The target is an AAA+ ATPase domain-containing protein from Myxococcota.

Target sequence: MLARSSGLVVLCGPAGVGKTTVANVLGRHGAVTMLGDLRLPDELSAALHRAEHAVVAAVVRSGESLGLARRWQDMGIAHGLLERASLAVVTLRRLPRASPRTDAPDDILVVEVLEPGGVLRTSSLVEEVRALVATGLVTEEAARFNVPDYA

Starting binder, a minibinder: GITFDADGETFVATKIDGVRTAEEDGETFVQLALTIVSKDDPDRPINVMLEIQVDKDGRPISAVVIGNNYHKEAENLRISQ

The two are predicted to dock like this:
């Protein structure tokens, strides 16, 4: 993903999940242009046009990765632009531990990476969370809250 | 109550399953886990995570569906006006 000469990487997830921290790690790459929260069609279009010729990362308030590309097309973004911009989506969720510990973080970060063309690079969010519930690291209640598709 | 639209259907919230607050970049958000149902099919509940940005007085500034298990092809689930 980050070894590409161009493309848009979108970071999405609820406020407080760590989007800025992940964006900062990407920014250390040196060849990645970091944009803030993209909300308006003009901002989305500008980011995509820039991503045709550079690696761009941006933060978006959004739900699901597949729904993101479709929503942008419904807002008037051309399909060809989405393809040329090589859109990838990084989806973040943060789940509290079932049993808090003083020697470990209070939450577990779960990451899903959807590559251009709709192919998952990682396990899906649901698959990752089901594993966490099965091992007792998070409760089913926390899973349903943070990943509605888990239900 | 809060309502949502998708595919020509209107959904209403029937249960708040959880609530929390979050801070990001100096902004405050309220995050809700909701159960919603279609007015036309109340026996098929849908789960939603709704994120509401609030001002200093607690008034909503904006709201976005952050996650849901509604997966229809025609339209994304969105908050009604």
């Amino acid at each position: 993903m980050l070894a590409r000469s161009s493309g848009l990487v979108v970071l999405c997830g609820p406020a407080g999940v760590g989007k800025t921290t992940v964006a900062n790690v990407l920014g250390r790459h040196g060849a990645v242009t970091m944009l803030g929260d993209l909300r308006l069609p003009d901002e989305l279009s500008a980011a995509l046009h820039r991503a045709e010729h550079a690696v761009v990362a941006a933060v978006v308030r959004s739900g699901e990765s597949l729904g993101l590309a479709r929503r942008w097309q419904d807002m008037g973004i051309a399909h060809g632009l989405l393809e040329r911009a090589s859109l990838a989506v990084v989806t973040l969720r943060r789940l509290p531990r079932a049993s808090p510990r003083t020697d470990a973080p209070d939450d577990i970060l779960v990451v899903e990476v959807l590559e251009p063309g709709g192919v998952l690079r990682t396990s899906s969010l649901v698959e990752e969370v089901r594993a966490l519930v099965a091992t007792g690291l998070v409760t089913e209640e926390a899973a349903r809250f943070n990943v509605p598709d888990y239900a | 109550g809060i309502t949502f639209d998708a595919d020509g259907e209107t959904f209403v919230a029937t249960k708040i399953d959880g609530v929390r607050t979050a801070e990001e970049d100096g902004e405050t958000f309220v995050q809700l886990a909701l159960t919603i149902v279609s007015k036309d099919d109340p026996d098929r509940p849908i789960n939603v995570m709704l994120e509401i940005q609030v001002d200093k007085d607690g008034r909503p500034i904006s709201a976005v569906v952050i996650g849901n298990n509604y997966h229809k092809e025609a339209e994304n689930l969105r908050i009604s006006q």

All structures and all statements about binding here come from computation; nothing was measured in the laboratory.

## Round 1: N47S + G67M

Asn47 sits on the binder's fourth strand, close to the target's Pro148 and Ala151 without firm contact. Gly67, in the loop after strand five, lies near the target's Arg93 and Pro148. Engineered into the reference, the N47S + G67M mutation is predicted to preserve binding, so the reference stays as it was. Ser47 now rests against Pro148, and the backbone of Met67 hydrogen-bonds to Arg93. However, Ile66 gives up its own backbone bond to Arg93 and Asn69 leaves Asp149, so the likely story is an exchange of contacts rather than a net gain.

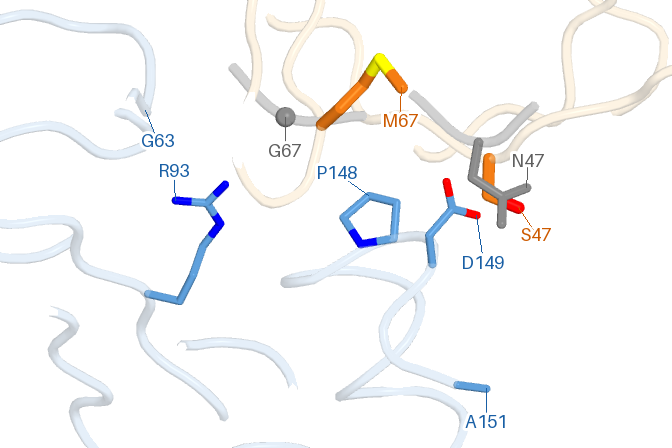
N47S and G67M near the target's Gly63, Arg93, Pro148, Asp149 and Ala151, with old side chains gray, new ones orange and target residues blue. The close-ups each come from a single predicted structure, whose polar contacts are dashed; the text goes by what most predictions agree on, which may be fewer bonds.

## Round 2: G1M + F29M

Gly1, at the start of strand one, has no steady contact with the target. Phe29, on strand three, packs against the target's Ala15. The predicted annotation for G1M + F29M is affinity-enhancing, and this variant becomes the reference. Met29 still covers Ala15 and Met1 still touches nothing steadily. The binder shifts slightly: Gln31 reaches Phe145, Asn68 meets Val147 and the backbone of Gly67 bonds to Arg93, while Glu51 loses its salt bridge to Arg61. The direct contacts of the two mutated residues don't explain the gain, and neither can be credited alone.

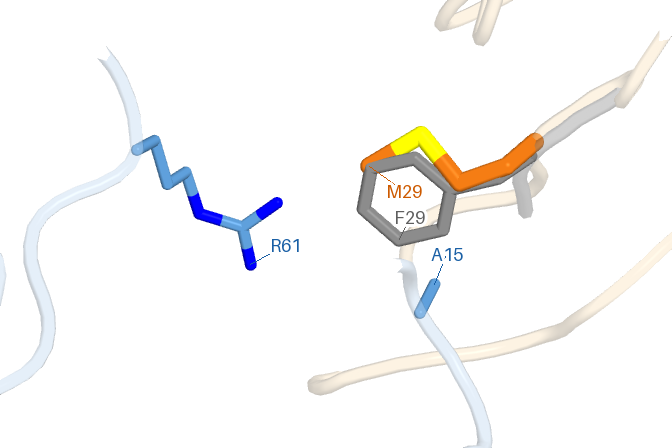
F29M beside the target's Ala15 and Arg61.

## Round 3: E24D + E73G

Glu24, on strand two, does three things: it packs on the target's Ala15, hydrogen-bonds to the backbone of Gly16 and forms a salt bridge with Lys19. Glu73, on strand six, is merely near Ser62. All told, the E24D + E73G variant is predicted to bind the target more weakly, and the reference is kept. Asp24 retains Ala15 and the Lys19 salt bridge but loses Gly16; Gly73 touches nothing steadily. Asp has the same charge as Glu on a shorter side chain, which probably costs it the Gly16 bond, though E73G may contribute to the result.

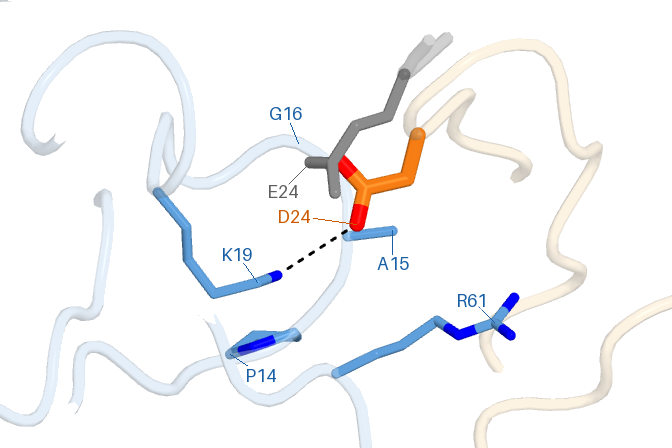
E24D with the target's Pro14, Ala15, Gly16, Lys19 and Arg61.

## Round 4: M49Q + E51S

Both residues are on strand four. Met49 packs against the target's Pro14 and Phe145; Glu51 packs on Pro14 and Ala15 and hydrogen-bonds to the backbone of Ala15. Summary for M49Q + E51S: a large predicted setback, so the reference stands. The model finds no reliable placement for this variant, leaving no new contacts to read. A plausible reason is that polar Gln suits the nonpolar surface of Pro14 and Phe145 less well than Met, while Ser is too short to replace Glu. The round can't separate the two.

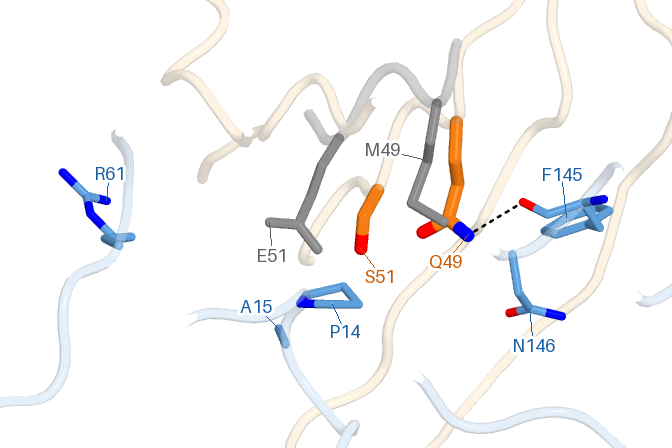
M49Q and E51S with the target's Pro14, Ala15, Arg61, Phe145 and Asn146.

## Round 5: E23R + M29F

Glu23, on strand two, lies near the target's Gly16 without firm contact. Met29 packs on Ala15, and M29F restores the residue that was there at the start. Here E23R + M29F is examined: binding is predicted to be unaffected by it, and the reference does not change. Arg23 stays just as loosely placed near Gly16, and Phe29 covers Ala15 as Met did. Both are large and nonpolar, which probably makes them near-equivalent here, unless E23R hides a small difference.

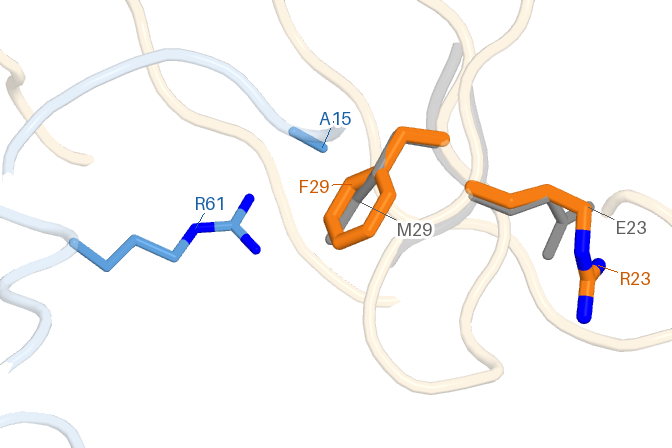
M29F and E23R near the target's Ala15 and Arg61.

## Round 6: R20V + V48I

Arg20, on strand two, packs on the target's Phe145 and hydrogen-bonds to Asn146. Val48, on strand four, is only near Pro148. So, the R20V + V48I variant versus the reference: it is predicted to bind much more weakly, and the reference is retained. Val20 still packs on Phe145 but has lost Asn146, while Ile48 sits much as Val did. The likeliest cause is the loss of Arg20's polar group, since Val can't form that hydrogen bond.

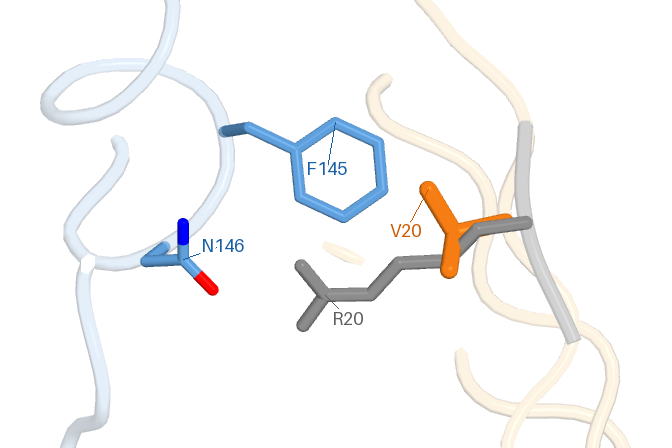
R20V beside the target's Phe145 and Asn146.

## Round 7: I66Y + N69Y

Ile66, on strand five, packs on the target's Pro14. Asn69, in the following loop, bonds through its backbone to Ser65 and packs on Leu66. Engineered into the reference, I66Y + N69Y is predicted to loosen binding, and the reference remains in place. Tyr66 covers Pro14 and also Gly63, but Tyr69 keeps only Leu66. Elsewhere, Gln31 leaves Phe145, and Met49 and Glu51 both leave Pro14. Two bulky rings probably push neighboring contacts out of place, though which one matters more is unclear.

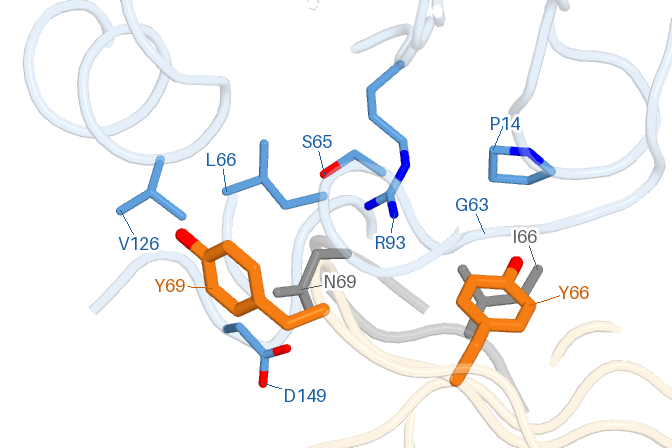
N69Y and I66Y with the target's Pro14, Gly63, Ser65, Leu66, Arg93, Val126 and Asp149.

## Round 8: V19I + K72R

Val19, on strand two, is close to the target's Phe145. Lys72, on strand six, packs on Glu64 and forms a salt bridge with it. The predicted annotation for V19I + K72R is affinity-neutral, so the reference carries on unchanged. Ile19 occupies much the same place, and Arg72 keeps the salt bridge without the packing. Lys and Arg are both positively charged, so either can probably serve opposite Glu64.

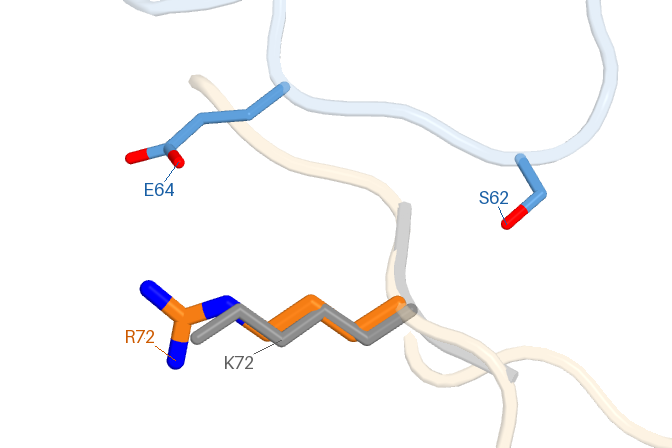
K72R facing the target's Ser62 and Glu64.

## Round 9: R20F + I66A

This pair returns to Arg20, which packs on the target's Phe145 and bonds to Asn146, and to Ile66, which packs on Pro14. All told, the R20F + I66A variant is predicted to bind the target far more weakly, and the reference holds. No trustworthy arrangement emerges from the model. Phe could in principle stack on Phe145, but like Val in round 6 it can't hydrogen-bond to Asn146. Ala66 also offers Pro14 less nonpolar surface, so the blame may be shared.

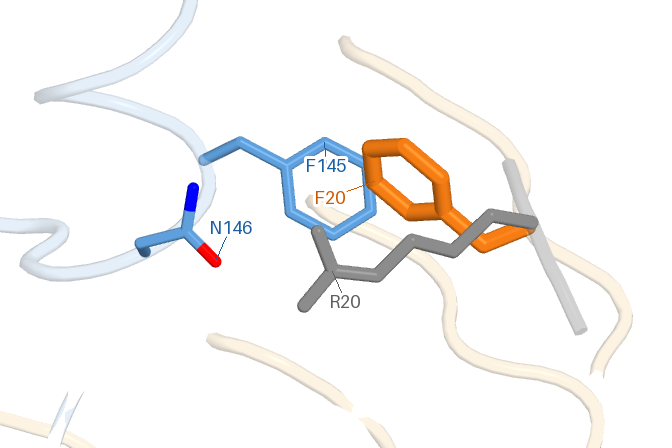
R20F, laid onto the earlier design's pose, beside the target's Phe145 and Asn146.

## Round 10: E23N + Q31K

Glu23 is near the target's Gly16. Gln31, on strand three, hydrogen-bonds to the backbone of Ala15 and packs on Phe145. Summary for E23N + Q31K: a large predicted setback, with the reference kept. The modelled complex is too uncertain to yield contacts. Lys brings a positive charge where an uncharged polar side chain had been, which may be what disturbs this spot. E23R was tolerated in round 5, but that doesn't clear E23N.

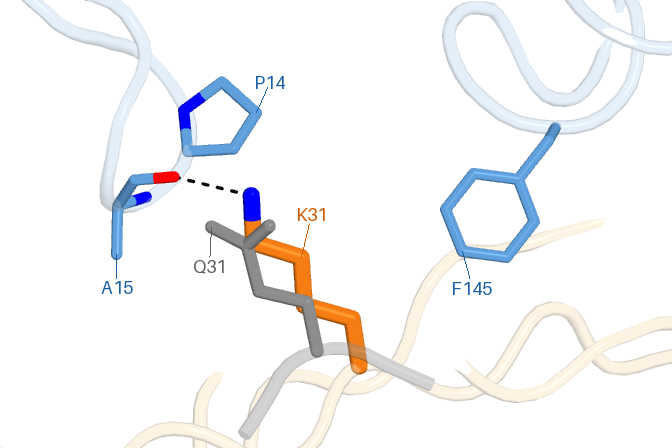
Q31K near the target's Pro14, Ala15 and Phe145.

## Round 11: M49Y + H71E

Met49 packs on the target's Pro14 and Phe145. His71, on strand six, packs on Cys12 and Gly13 and pairs backbone to backbone with Gly63. Here M49Y + H71E is examined: binding is predicted to be strongly diminished by it, and the reference is untouched. Again, the computed pose can't be relied on. Tyr is bulkier and more rigid than Met, and Glu adds a negative charge close to the target's Glu64; either could be responsible.

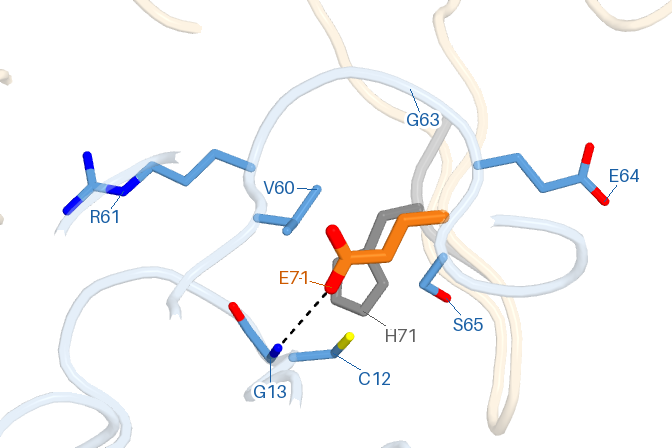
H71E with the target's Cys12, Gly13, Val60, Arg61, Gly63, Glu64 and Ser65.

## Round 12: Q31M + N68Y

Gln31 makes the Ala15 and Phe145 contacts described in round 10. Asn68, in the loop before strand six, packs on the target's Val147 and Asp149 and hydrogen-bonds to the backbone of Asp149. So, the Q31M + N68Y variant versus the reference: it is predicted to bind much more weakly, and the reference stays. The model gives no dependable binding mode. Met can't make Gln31's hydrogen bond, a probable cost, but bulky Tyr68 may be equally at fault.

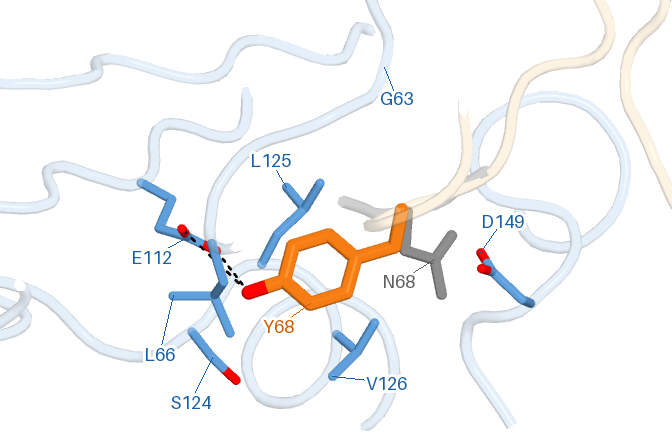
N68Y with the target's Gly63, Leu66, Glu112, Ser124, Leu125, Val126 and Asp149.

## Round 13: N68K + H71Q

Asn68 touches the target's Val147 and Asp149; His71 packs on Cys12 and Gly13 and pairs with Gly63. Engineered into the reference, N68K + H71Q is predicted to tighten binding, and this variant becomes the new reference. Lys68 packs on Val126 and Asp149, and its backbone bonds to Arg93. Gln71 keeps Cys12 and the Gly63 pairing, while its side chain hydrogen-bonds to the backbone of Gly13, Val60 and Arg61. Glu73 also gains a salt bridge with Arg39. Gln's polar amide probably suits the exposed backbone here, but the gain belongs to the pair.

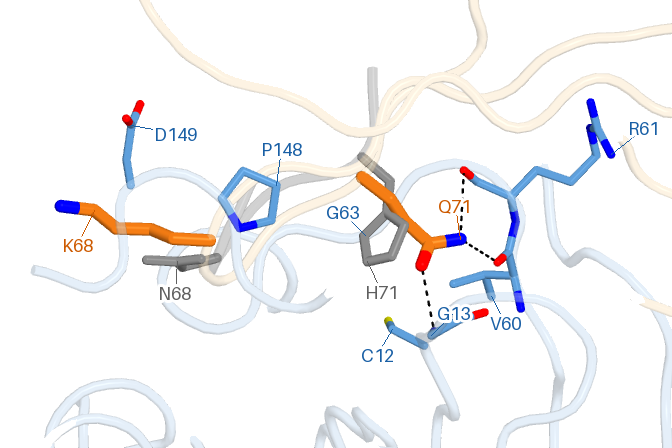
H71Q and N68K with the target's Cys12, Gly13, Val60, Arg61, Gly63, Pro148 and Asp149.

## Round 14: E51Y + A63L

Glu51 packs on the target's Pro14 and Ala15 and bonds to the backbone of Ala15. Ala63, on strand five, bonds through its own backbone to Arg61. The predicted annotation for E51Y + A63L is strongly affinity-reducing, and the reference is not replaced. The model can't place the variant with confidence. Both new side chains are larger than the old ones, so crowding is a reasonable guess, with no way to apportion it.

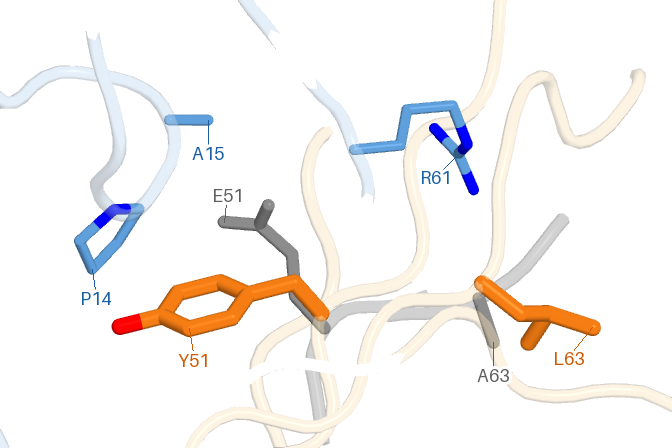
E51Y and A63L, laid onto the earlier design's pose, with the target's Pro14, Ala15 and Arg61.

## Round 15: D7R + N47R

Asp7, in a loop, sits uncomfortably close to the target's Glu64, both being negative. Asn47 packs on Asp149 and hydrogen-bonds to it through both side chain and backbone. All told, the D7R + N47R variant is predicted to bind the target far more weakly, so the reference persists. Arg7 does form a salt bridge with Glu64. Arg47 packs on Arg144, Pro148 and Asp149, but it brings like charge up to Arg144, a likely penalty. Ala63 and Glu73 also lose contacts with Arg61.

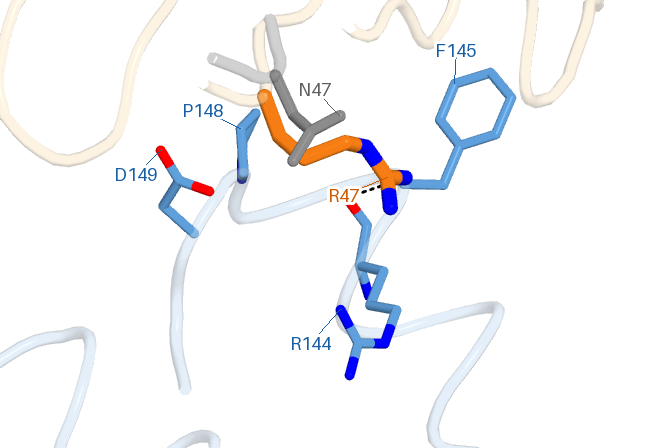
N47R with the target's Arg144, Phe145, Pro148 and Asp149.

## Round 16: K68G + N69D

Lys68 packs on the target's Val126 and Asp149, and its backbone bonds to Arg93. Asn69 bonds through its backbone to Ser65. Summary for K68G + N69D: a large predicted setback, and the reference is kept. Gly68 pairs with the backbone of Pro148 instead, Asp69 is left merely near Ser65 and Arg93, and Asn47 loses its side-chain contacts with Asp149. Gly has no side chain to replace Lys68's packing, a probable part of the loss.

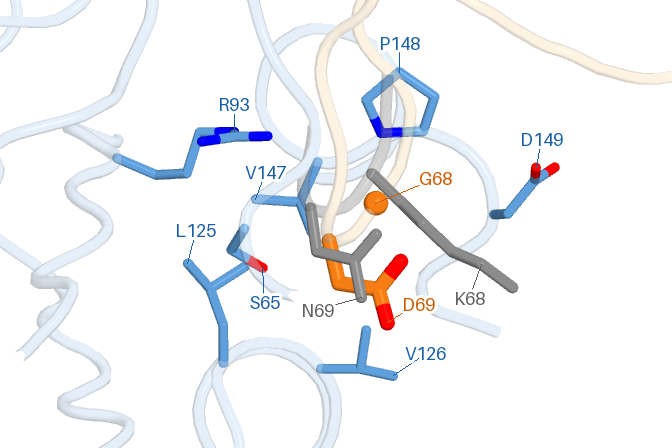
K68G and N69D with the target's Ser65, Arg93, Leu125, Val126, Val147, Pro148 and Asp149.

## Round 17: I46H + N69T

Ile46, on strand four, is near the target's Asp149, and Asn69 bonds through its backbone to Ser65. Here I46H + N69T is examined: binding is predicted to be unaffected by it, and the reference stays put. His46 remains only near Asp149. Thr69 loses the Ser65 bond, yet Asn47 gains Pro148 and Gln71 gains Arg61, which may compensate. Thr is also small, polar and uncharged, like Asn.

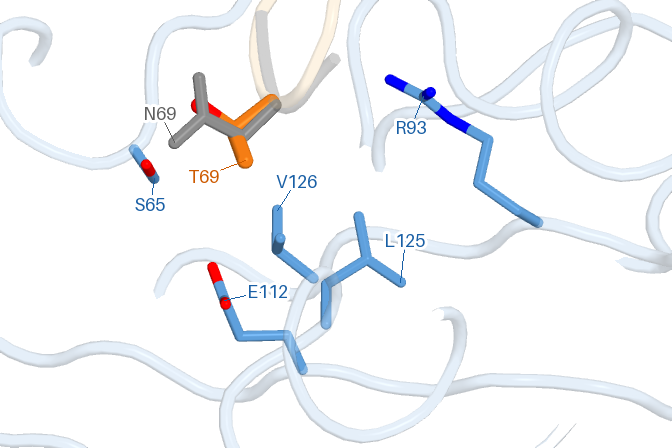
N69T near the target's Ser65, Arg93, Glu112, Leu125 and Val126.

## Round 18: E24R + G67Y

Glu24 packs on the target's Ala15, bonds to the backbone of Gly16 and pairs with Lys19. Gly67 bonds through its backbone to Arg93. So, the E24R + G67Y variant versus the reference: it is predicted to bind more weakly, and the reference survives. Tyr67 keeps its backbone bond, but Arg24 retains only Ala15, and nearby Ala22 loses its own contact there. Arg has the same charge as Lys19, so the salt bridge can't form, which probably explains much of the loss.

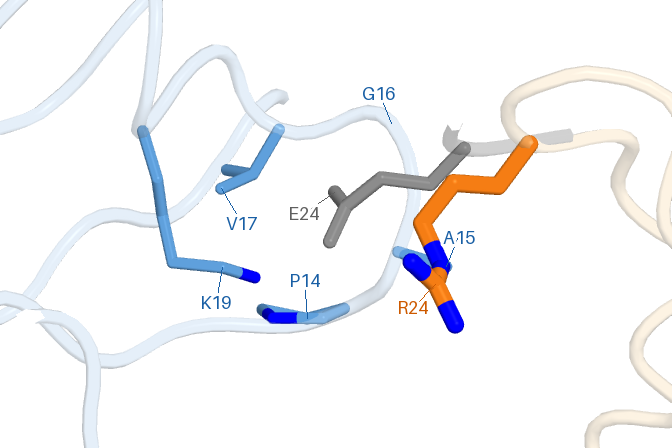
E24R with the target's Pro14, Ala15, Gly16, Val17 and Lys19.

## Round 19: I46V + I66L

Ile46 is near the target's Asp149, and Ile66 packs on Pro14. Engineered into the reference, I46V + I66L is predicted to loosen binding, and the reference is unchanged. Val46 stays near Asp149, Leu66 packs on both Gly13 and Pro14, and Asn47 adds Pro148. These contacts look at least as good as before, so they don't explain the drop.

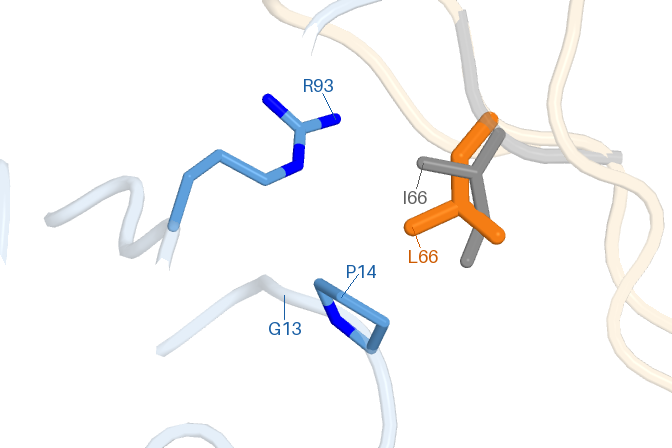
I66L with the target's Gly13, Pro14 and Arg93.

The best design overall is the one from round 13, which carries G1M, F29M, N68K and H71Q and is predicted to bind far more strongly than the starting binder.

Final binder: MITFDADGETFVATKIDGVRTAEEDGETMVQLALTIVSKDDPDRPINVMLEIQVDKDGRPISAVVIGKNYQKEAENLRISQ

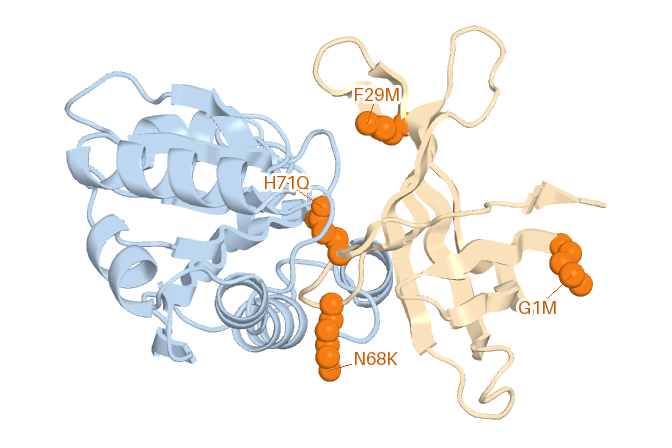
The whole final complex, with the target pale blue, the binder pale orange and the side chains that differ from the start shown as orange spheres.

## What this target wants from a binder

The predictions favor a binder that grips the target's glycine-rich loop around Pro14 to Lys19 while also holding Phe145 to Asp149 and the stretch from Val60 to Ser65.

At position 24, they favor Glu, long enough to reach Gly16 and negative to pair with Lys19; Asp and Arg both appear in weaker variants. At position 20, Arg looks valuable for combining Phe145 with Asn146, and neither Val nor Phe replaces it. Gln31, Met49 and Glu51 seem worth keeping, since every variant that changes them does much worse, though always alongside another mutation. Position 29 accepts Met or Phe over Ala15.

Along the other edge, Gln71 suits exposed target backbone, and Lys68 adds packing on Val126 and Asp149, though their benefit was seen only together. Position 72 wants a positive charge opposite Glu64. Position 69 appears to tolerate small, uncharged polar residues, while Tyr and Asp occur in weaker pairs. Ile66 is best left alone: Tyr, Ala and Leu all accompany losses.

The main things to avoid are positive charge near Lys19 or Arg144, bulk forced into close-packed positions, and trading away a polar side chain that already bonds to the target. A new contact is not enough by itself, as Arg7 and Leu66 show: each gains one in a variant predicted to bind more weakly.